# Editing an antibody against a Sphingomonas GFA family protein

A glutamate sits on a short helix of our target, a GFA family protein from Sphingomonas, with loops running close by. Facing it is the binder, an antibody Fv. Nothing here has been assayed: every structure and every effect on binding is a model's prediction.

Target: MTGGSCHCGTVRFTVPAPPVEVTECHCSICTKLGSLCCYYPPDQFAITQGEAELSIYQWGDRLLDFRFCSRCSAMIGWRIHPGLEEECYPGRVGAKVGVNARLIDGIDARTLPRRVIDGPPD

Starting design: VH: EVQLLESGGGLVQPGGSLRLSCAASGFDFLRRDMSWVRQAPGKGLEWVSAIKGMSGRTYYADSVKGRFTISRDNSKNTLYLQMNSLRAEDTAVYYCAKLLLLSGFPRFWGQGTLVTVSS VL: DIVMTQSPDSLAVSLGERATINCKSSQSLYSDWADLDALAWYQQKPGQPPKLLIYWASNRDSGVPDRFSGSGSGTDFTLTISSLQAEDVAVYYCQQASKRPLTFGQGTKVEIK

The two are predicted to dock like this:
Amino acid sequence: MTGGSCHCGTVRFTVPAPPVEVTECHCSICTKLGSLCCYYPPDQFAITQGEAELSIYQWGDRLLDFRFCSRCSAMIGWRIHPGLEEECYPGRVGAKVGVNARLIDGIDARTLPRRVIDGPPD
Amino acid sequence: EVQLLESGGGLVQPGGSLRLSCAASGFDFLRRDMSWVRQAPGKGLEWVSAIKGMSGRTYYADSVKGRFTISRDNSKNTLYLQMNSLRAEDTAVYYCAKLLLLSGFPRFWGQGTLVTVSS
Amino acid sequence: DIVMTQSPDSLAVSLGERATINCKSSQSLYSDWADLDALAWYQQKPGQPPKLLIYWASNRDSGVPDRFSGSGSGTDFTLTISSLQAEDVAVYYCQQASKRPLTFGQGTKVEIK
Repeated sequence: MTGGSCHCGTVRFTVPAPPVEVTECHCSICTKLGSLCCYYPPDQFAITQGEAELSIYQWGDRLLDFRFCSRCSAMIGWRIHPGLEEECYPGRVGAKVGVNARLIDGIDARTLPRRVIDGPPD
Repeated sequence: EVQLLESGGGLVQPGGSLRLSCAASGFDFLRRDMSWVRQAPGKGLEWVSAIKGMSGRTYYADSVKGRFTISRDNSKNTLYLQMNSLRAEDTAVYYCAKLLLLSGFPRFWGQGTLVTVSS
Repeated sequence: DIVMTQSPDSLAVSLGERATINCKSSQSLYSDWADLDALAWYQQKPGQPPKLLIYWASNRDSGVPDRFSGSGSGTDFTLTISSLQAEDVAVYYCQQASKRPLTFGQGTKVEIK
């Protein structure tokens, strides 16, 4: 188990292991966030503290929740908006959450191998 | 249960017009991508058009671009295909489909409605 | 446009035997966003609409029997029916969703030998 947090410590989370690569997504939101993402199955990512302190941002067809600490504004990650998983990934096969690897303890995400993607098509 | 029911097919002369309807139920129509797919008698499947849920953005196959218009009435949970300048090669069964989200895979299909373009 | 080519065009298989259908795309169907191949398989019986069997190359849709499986990646994909049943007599289509226009293979008719 590997931990992570926002800058102020209000929001804390766990993942099963640190990532071995990060993704730089060039969609319109991720470009402005400057985030370096990694991915986990939804049942392997847990907010352990501060879930009530998350702010949500949605754009376009509102399929994804981009989640932020409401106090320090650190971007935690994204998820498929609750209730839409089955319509995106029947049986939850291939479903994932995005995690901002910059927030993961014990690593420097800037030094990991980087994959560049364009994000989901419009 | 997701249900899609097409109507409005029939016999029409070349150059004519026809409007297809698809009544949708059992899901949040406003937020879902919809598509038309057609199948000429004895032939394979051909994608025709799609419309995004919230944004309403539309897409067309080259073979129908400029002649067909996809639209939706979210207050009536109804998808439409306005077909103008019809040609013999437009003769097909037209299916209404609900797409799997974040993809272009038709997952739920209506029964289809037959359009015959003939003199 | 991405051209989808199925082989064979028709296939006769004895009940309980394995049926294999191949689908080849003119370019890679890999989605970097999804980290999956944008390929689906459909079954169509006479007088019926198509039914989704497999999405994202290898994932069975809800209610599809486990004798149906999808495999492959990139440009080469396979639908396998491990033990053909009488109700599996149909035309099978592959479909790409990597780029618009969405395109289907020409279909493979499966019959009982």

Numbering runs sequentially along each chain, and antibody residues are labelled heavy-chain or light-chain. That glutamate is target Glu87, and it starts out in salt bridges with heavy-chain Arg32 and Lys98. CDR-H2 meets the loop around target Asp61, while CDR-L1 lies along the target from Arg115 to Pro120. Each mutant is built from, and compared with, the current lead, initially the starting design.

## 1. Heavy-chain Leu101Pro + light-chain Asp35Glu + light-chain Leu102Ile

In this triple mutant, predicted recognition of the target is better, and all three edits carry forward. In CDR-H3, the proline keeps contact with target Glu87 and Cys88, trades Leu84 for Leu63, and loses the leucine's backbone hydrogen bond to Glu87.

Light-chain Asp35 only grazed target Lys96, whereas the longer glutamate reaches a salt bridge with target Arg115, despite nearing Glu21. Light-chain position 102 makes no lasting contact either way. The new bridge may help, but no edit is tested alone.

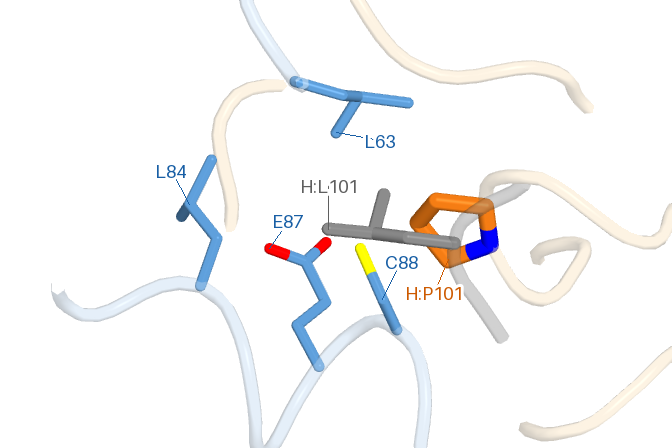
Heavy-chain Leu101Pro beside target Leu63, Leu84, Glu87 and Cys88, with the old side chain gray, the new one orange and target residues blue. Each close-up shows one of several predicted models, with close polar atoms joined by dashes; the text counts only contacts that most of the models share.

## 2. Light-chain Ser31Tyr

Bearing Ser31Tyr, the binder is predicted to bind more strongly, and becomes the current lead. This CDR-L1 serine had no stable contact. Tyrosine hydrogen-bonds to the backbone of target Gly119 and rests against Pro120 and Pro121, while light-chain Trp33 gains contact with target Trp78. Aromatic rings sit well against prolines, which may contribute.

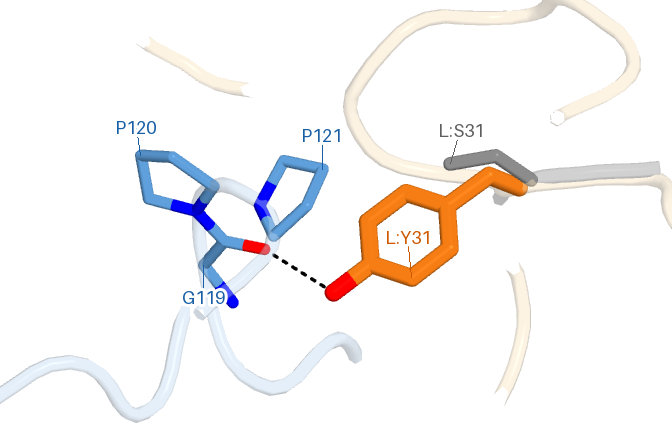
Light-chain Ser31Tyr with target Gly119, Pro120 and Pro121.

## 3. Heavy-chain Arg32Gln

Per the model, Arg32Gln probably impairs recognition severely, and it is dropped. The CDR-H1 arginine both lay against target Glu87 and paired with its charge. With neutral glutamine, the complex cannot be placed reliably, which suggests that this pairing anchors the interface.

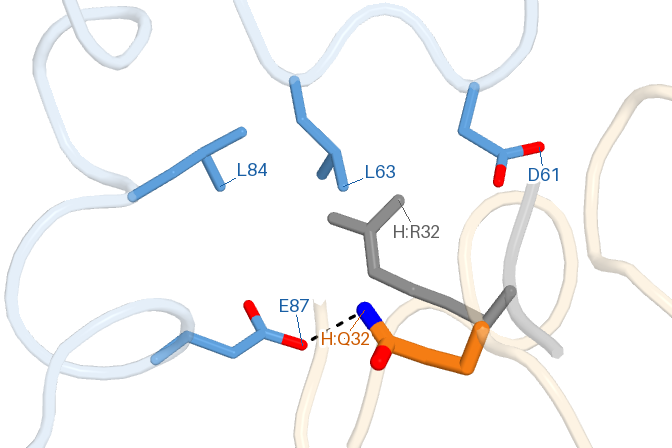
Heavy-chain Arg32Gln with target Asp61, Leu63, Leu84 and Glu87.

## 4. Heavy-chain Asp33Asn

The predicted verdict on Asp33Asn is neutral for binding, so the current lead stays. The CDR-H1 aspartate sits near target Asp61, another negative charge. Asparagine removes that pairing but only brushes target Asp61 and Asp122. Apparently the repulsion costs little, or relieving it is offset elsewhere.

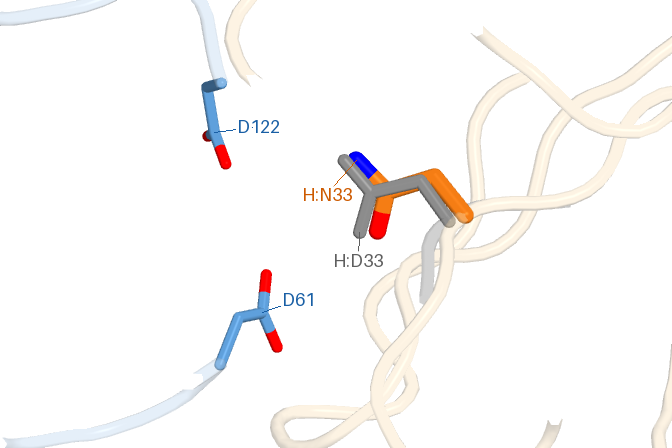
Heavy-chain Asp33Asn with target Asp61 and Asp122.

## 5. Light-chain Ser98Asn

For Ser98Asn, computed binding shows a loss relative to the current lead, and the edit is left behind. Neither residue holds a contact with the target from this CDR-L3 position. Heavy-chain Met54 loses a backbone hydrogen bond to target Asp61, but the local contacts offer no explanation.

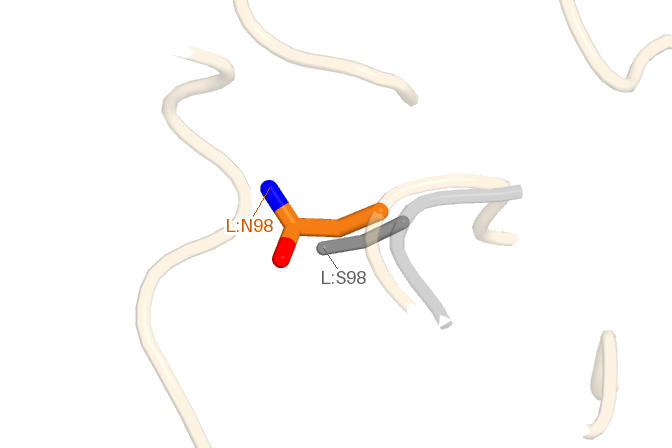
Light-chain Ser98Asn, with no target residue near enough to draw.

## 6. Heavy-chain Arg32Leu

In the Arg32Leu mutant, the binder's modelled hold on the target is weaker, so arginine stays. Leucine still lies against target Glu87 but cannot form the salt bridge, and a new bridge from heavy-chain Lys52 to target Asp61 does not make up the difference. Retained packing may be why leucine fares less badly than glutamine.

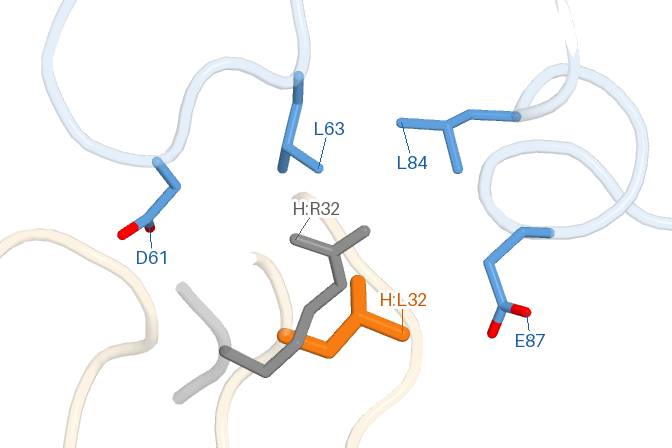
Heavy-chain Arg32Leu with target Asp61, Leu63, Leu84 and Glu87.

## 7. Heavy-chain Arg32Gln + Asp33Asn + Leu102Trp

With these three edits, predicted recognition is far poorer, and none is kept. Heavy-chain Leu102 had nestled among target Leu63, Ile80, Cys88 and Pro120, but the mutant yields no dependable arrangement to inspect. Arg32Gln alone produced a similar result, so we cannot tell whether the bulky tryptophan fits.

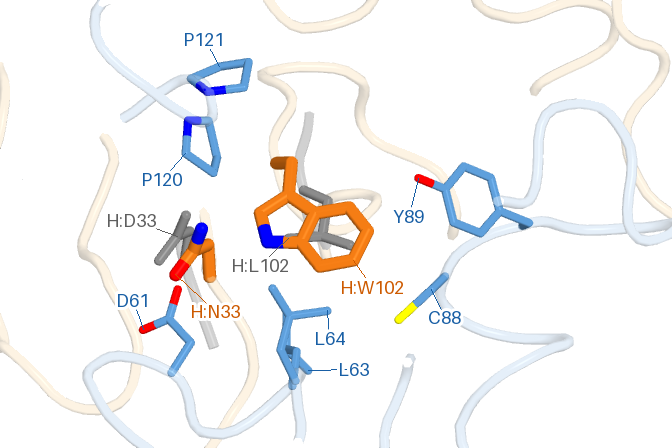
Heavy-chain Leu102Trp and Asp33Asn with target residues including Asp61, Leu63, Cys88 and Tyr89.

## 8. Heavy-chain Met54Phe + light-chain Ala34Gln

Carrying this pair, the binder is expected to bind more strongly, and takes over as the current lead. In CDR-H2, methionine touched target Gly60 and made a backbone hydrogen bond to Asp61. Phenylalanine lies against both Trp59 and Gly60 of that loop.

In CDR-L1, alanine hardly reached target Lys96, while glutamine hydrogen-bonds to target Tyr89. Either edit could be responsible. Meanwhile, light-chain Tyr31 loses its packing against target Pro121.

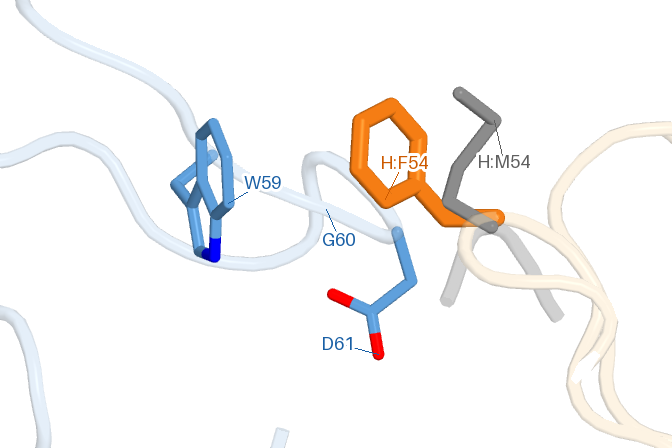
Heavy-chain Met54Phe with target Trp59, Gly60 and Asp61.

## 9. Heavy-chain Phe54Leu

The model suggests that Phe54Leu probably impairs recognition, so phenylalanine remains. Leucine keeps the contact with target Gly60 but, like methionine, misses Trp59. Being hydrophobic seems insufficient here, and a broad ring may be what reaches the tryptophan.

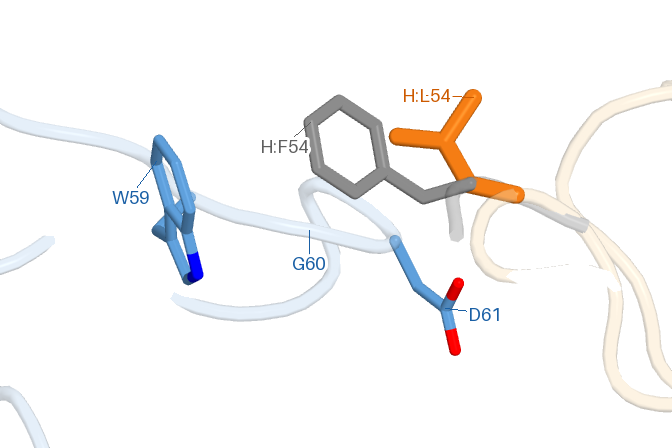
Heavy-chain Phe54Leu with target Trp59, Gly60 and Asp61.

## 10. Light-chain Tyr31Asp

Tyr31Asp is predicted to stabilize binding, and it joins the current lead. By now the tyrosine only skims target Gly119, Pro120 and Pro121, and aspartate makes no lasting contact at all. Elsewhere, heavy-chain Arg32 gains packing against target Glu87, as does heavy-chain Phe54 against target Asp61.

The edited position's own contacts do not explain the gain. The tyrosine's earlier benefit may have depended on its surroundings, which have since changed.

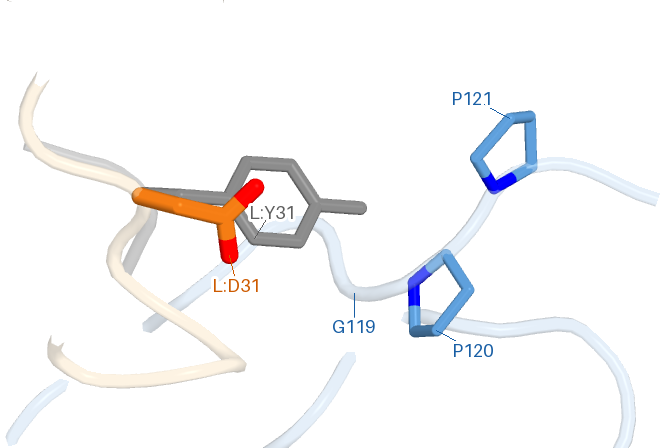
Light-chain Tyr31Asp with target Gly119, Pro120 and Pro121.

## 11. Heavy-chain Arg31Glu

For Arg31Glu, predicted binding falls short of the current lead, and the edit is discarded. This CDR-H1 arginine hydrogen-bonds to the backbone of target Gly60 and touches Asp61 and Arg62, despite sharing the latter's charge.

Glutamate forms a salt bridge with target Arg62 but loses the Gly60 and Asp61 contacts, and heavy-chain Arg32 loses its packing against target Glu87. Another negative charge may be unwelcome so near those two acidic target residues.

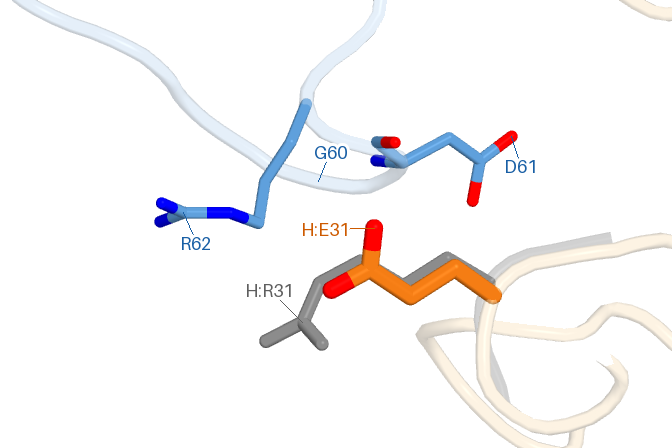
Heavy-chain Arg31Glu with target Gly60, Asp61 and Arg62.

## 12. Light-chain Arg60Tyr

With Arg60Tyr, the binder's computed hold is essentially unchanged, and the current lead stands. Both side chains merely graze target Pro90 and Gly91 from CDR-L2. This position is probably too peripheral for the swap to matter.

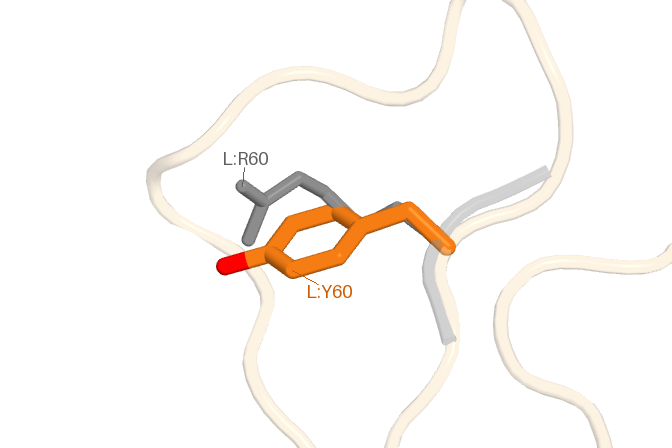
Light-chain Arg60Tyr, with no target residue close enough to show.

## 13. Heavy-chain Arg32Leu

When Arg32Leu is tried on the updated lead, predicted recognition is poorer, and it is again set aside. Leucine keeps the packing against target Glu87 and loses the salt bridge, while heavy-chain Lys52 once more pairs with target Asp61. The same result in two backgrounds strengthens the case for a positive charge at heavy-chain position 32.

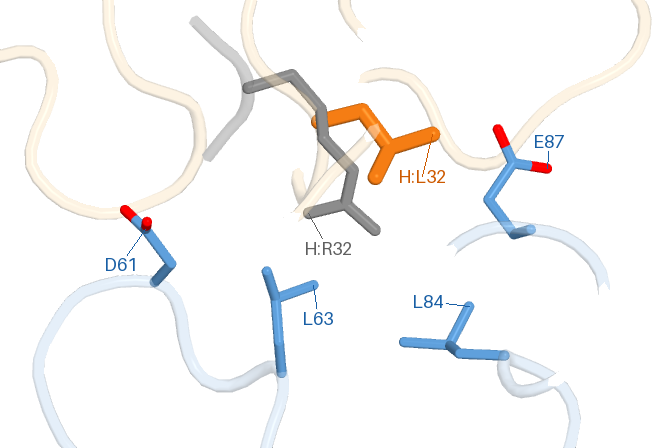
Heavy-chain Arg32Leu with target Asp61, Leu63, Leu84 and Glu87.

## 14. Heavy-chain Leu102Phe

Bearing Leu102Phe, the binder is predicted to bind with about the same strength, so leucine is retained. From CDR-H3, leucine touches target Leu63 and Cys88. Phenylalanine adds target Leu64 and Tyr89, while heavy-chain Phe54 loses packing against target Asp61. This hydrophobic patch seems to accept a ring without rewarding it.

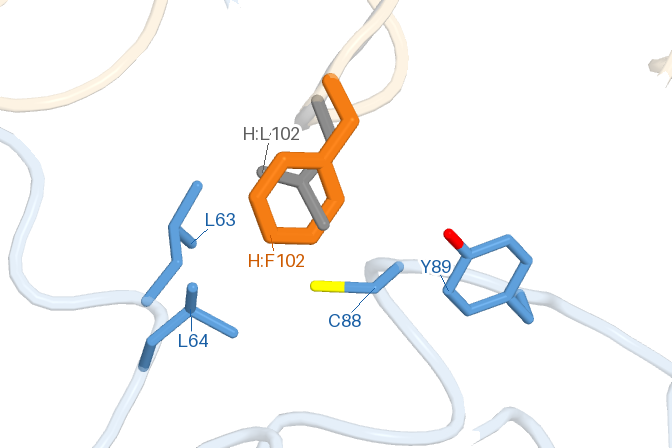
Heavy-chain Leu102Phe with target Leu63, Leu64, Cys88 and Tyr89.

## 15. Heavy-chain Arg31Thr

According to the model, Arg31Thr probably leaves recognition intact, and the current lead is unchanged. Threonine touches only target Asp61, giving up the Gly60 hydrogen bond and the contact with like-charged Arg62. The arginine thus looks dispensable, which suggests that glutamate's trouble came more from the charge it added than from the contacts it lost.

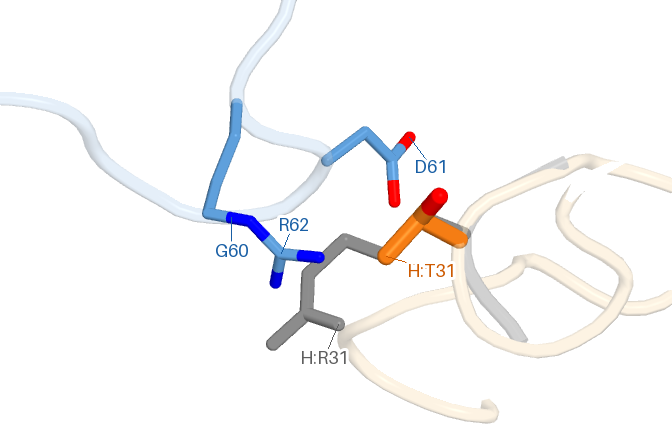
Heavy-chain Arg31Thr with target Gly60, Asp61 and Arg62.

## 16. Heavy-chain Leu102Ile + light-chain Ser62Val

This pair is predicted to be strongly destabilizing for binding, and neither edit is kept. Isoleucine preserves the contacts with target Leu63 and Cys88 and adds Tyr89. In CDR-L2, valine lacks the hydroxyl with which serine hydrogen-bonded to target Glu86. Heavy-chain Arg31 also loses its contacts with target Gly60 and Asp61.

The missing bond to Glu86 is a reasonable suspect, but isoleucine's branching near the backbone could also disturb CDR-H3, and the two are not separated.

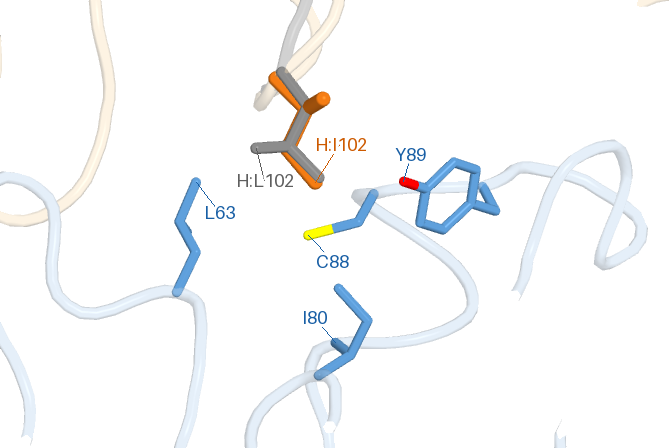
Heavy-chain Leu102Ile with target Leu63, Ile80, Cys88 and Tyr89.

## 17. Heavy-chain Gly53Asn + light-chain Asp32Glu + light-chain Arg60Glu

For this combination, modelled binding is a loss against the current lead, which stays in place. Light-chain Glu32 keeps the aspartate's backbone hydrogen bond to target Arg115 and its contact with Ile117, and light-chain position 60 remains peripheral.

Heavy-chain Asn53 presses against target Asp61, which glycine scarcely touched, while neighboring heavy-chain Phe54 loses both its packing and its backbone bond there. Crowding in CDR-H2 is plausible, though no single edit can be blamed.

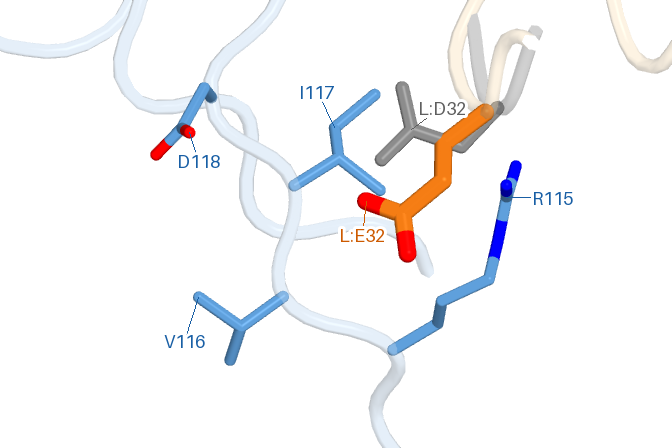
Light-chain Asp32Glu with target Arg115, Val116, Ile117 and Asp118.

## What this target wants from a binder

The best design overall is mutant 10, which is predicted to bind far better than the start, with a confidently modelled interface. It carries heavy-chain Met54Phe + Leu101Pro and light-chain Ser31Asp + Ala34Gln + Asp35Glu + Leu102Ile.

Final design: VH: EVQLLESGGGLVQPGGSLRLSCAASGFDFLRRDMSWVRQAPGKGLEWVSAIKGFSGRTYYADSVKGRFTISRDNSKNTLYLQMNSLRAEDTAVYYCAKLLPLSGFPRFWGQGTLVTVSS VL: DIVMTQSPDSLAVSLGERATINCKSSQSLYDDWQELDALAWYQQKPGQPPKLLIYWASNRDSGVPDRFSGSGSGTDFTLTISSLQAEDVAVYYCQQASKRPITFGQGTKVEIK

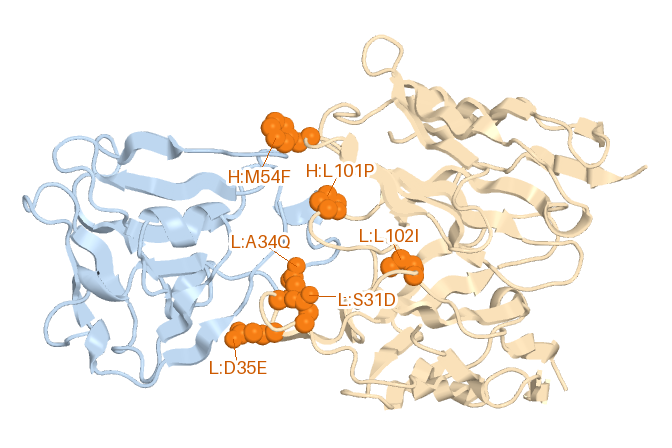
The whole final complex, with the target pale blue, the binder pale orange and side chains that differ from the start as orange spheres.

The predictions most clearly favor positive charge against target Glu87, supplied by heavy-chain Arg32 alongside the untested heavy-chain Lys98. They also favor an aromatic ring at heavy-chain 54, facing target Trp59 and Gly60. Heavy-chain Pro101 and Leu102 cover target Leu63 and Cys88 with nonpolar side chains, and phenylalanine serves about equally well at 102.

On the light chain, the favored design places Glu35 between target Lys96 and Arg115, and offers hydrogen bonds from Gln34 to target Tyr89 and from Ser62 to target Glu86, though none of these is tested alone. Light-chain Trp33 and Tyr55, never edited, add aromatic contacts around target Pro120 and Pro90, respectively. Aspartate is preferred at light-chain 31 in this background, without an evident contact to explain it.

The predictions argue against glutamine or leucine at heavy-chain 32, glutamate at heavy-chain 31, leucine at heavy-chain 54, asparagine at light-chain 98, and heavy-chain Leu102Ile paired with light-chain Ser62Val. An extra salt bridge or a wider patch of contact does not by itself earn a better prediction, so judge each edit by what the whole interface keeps.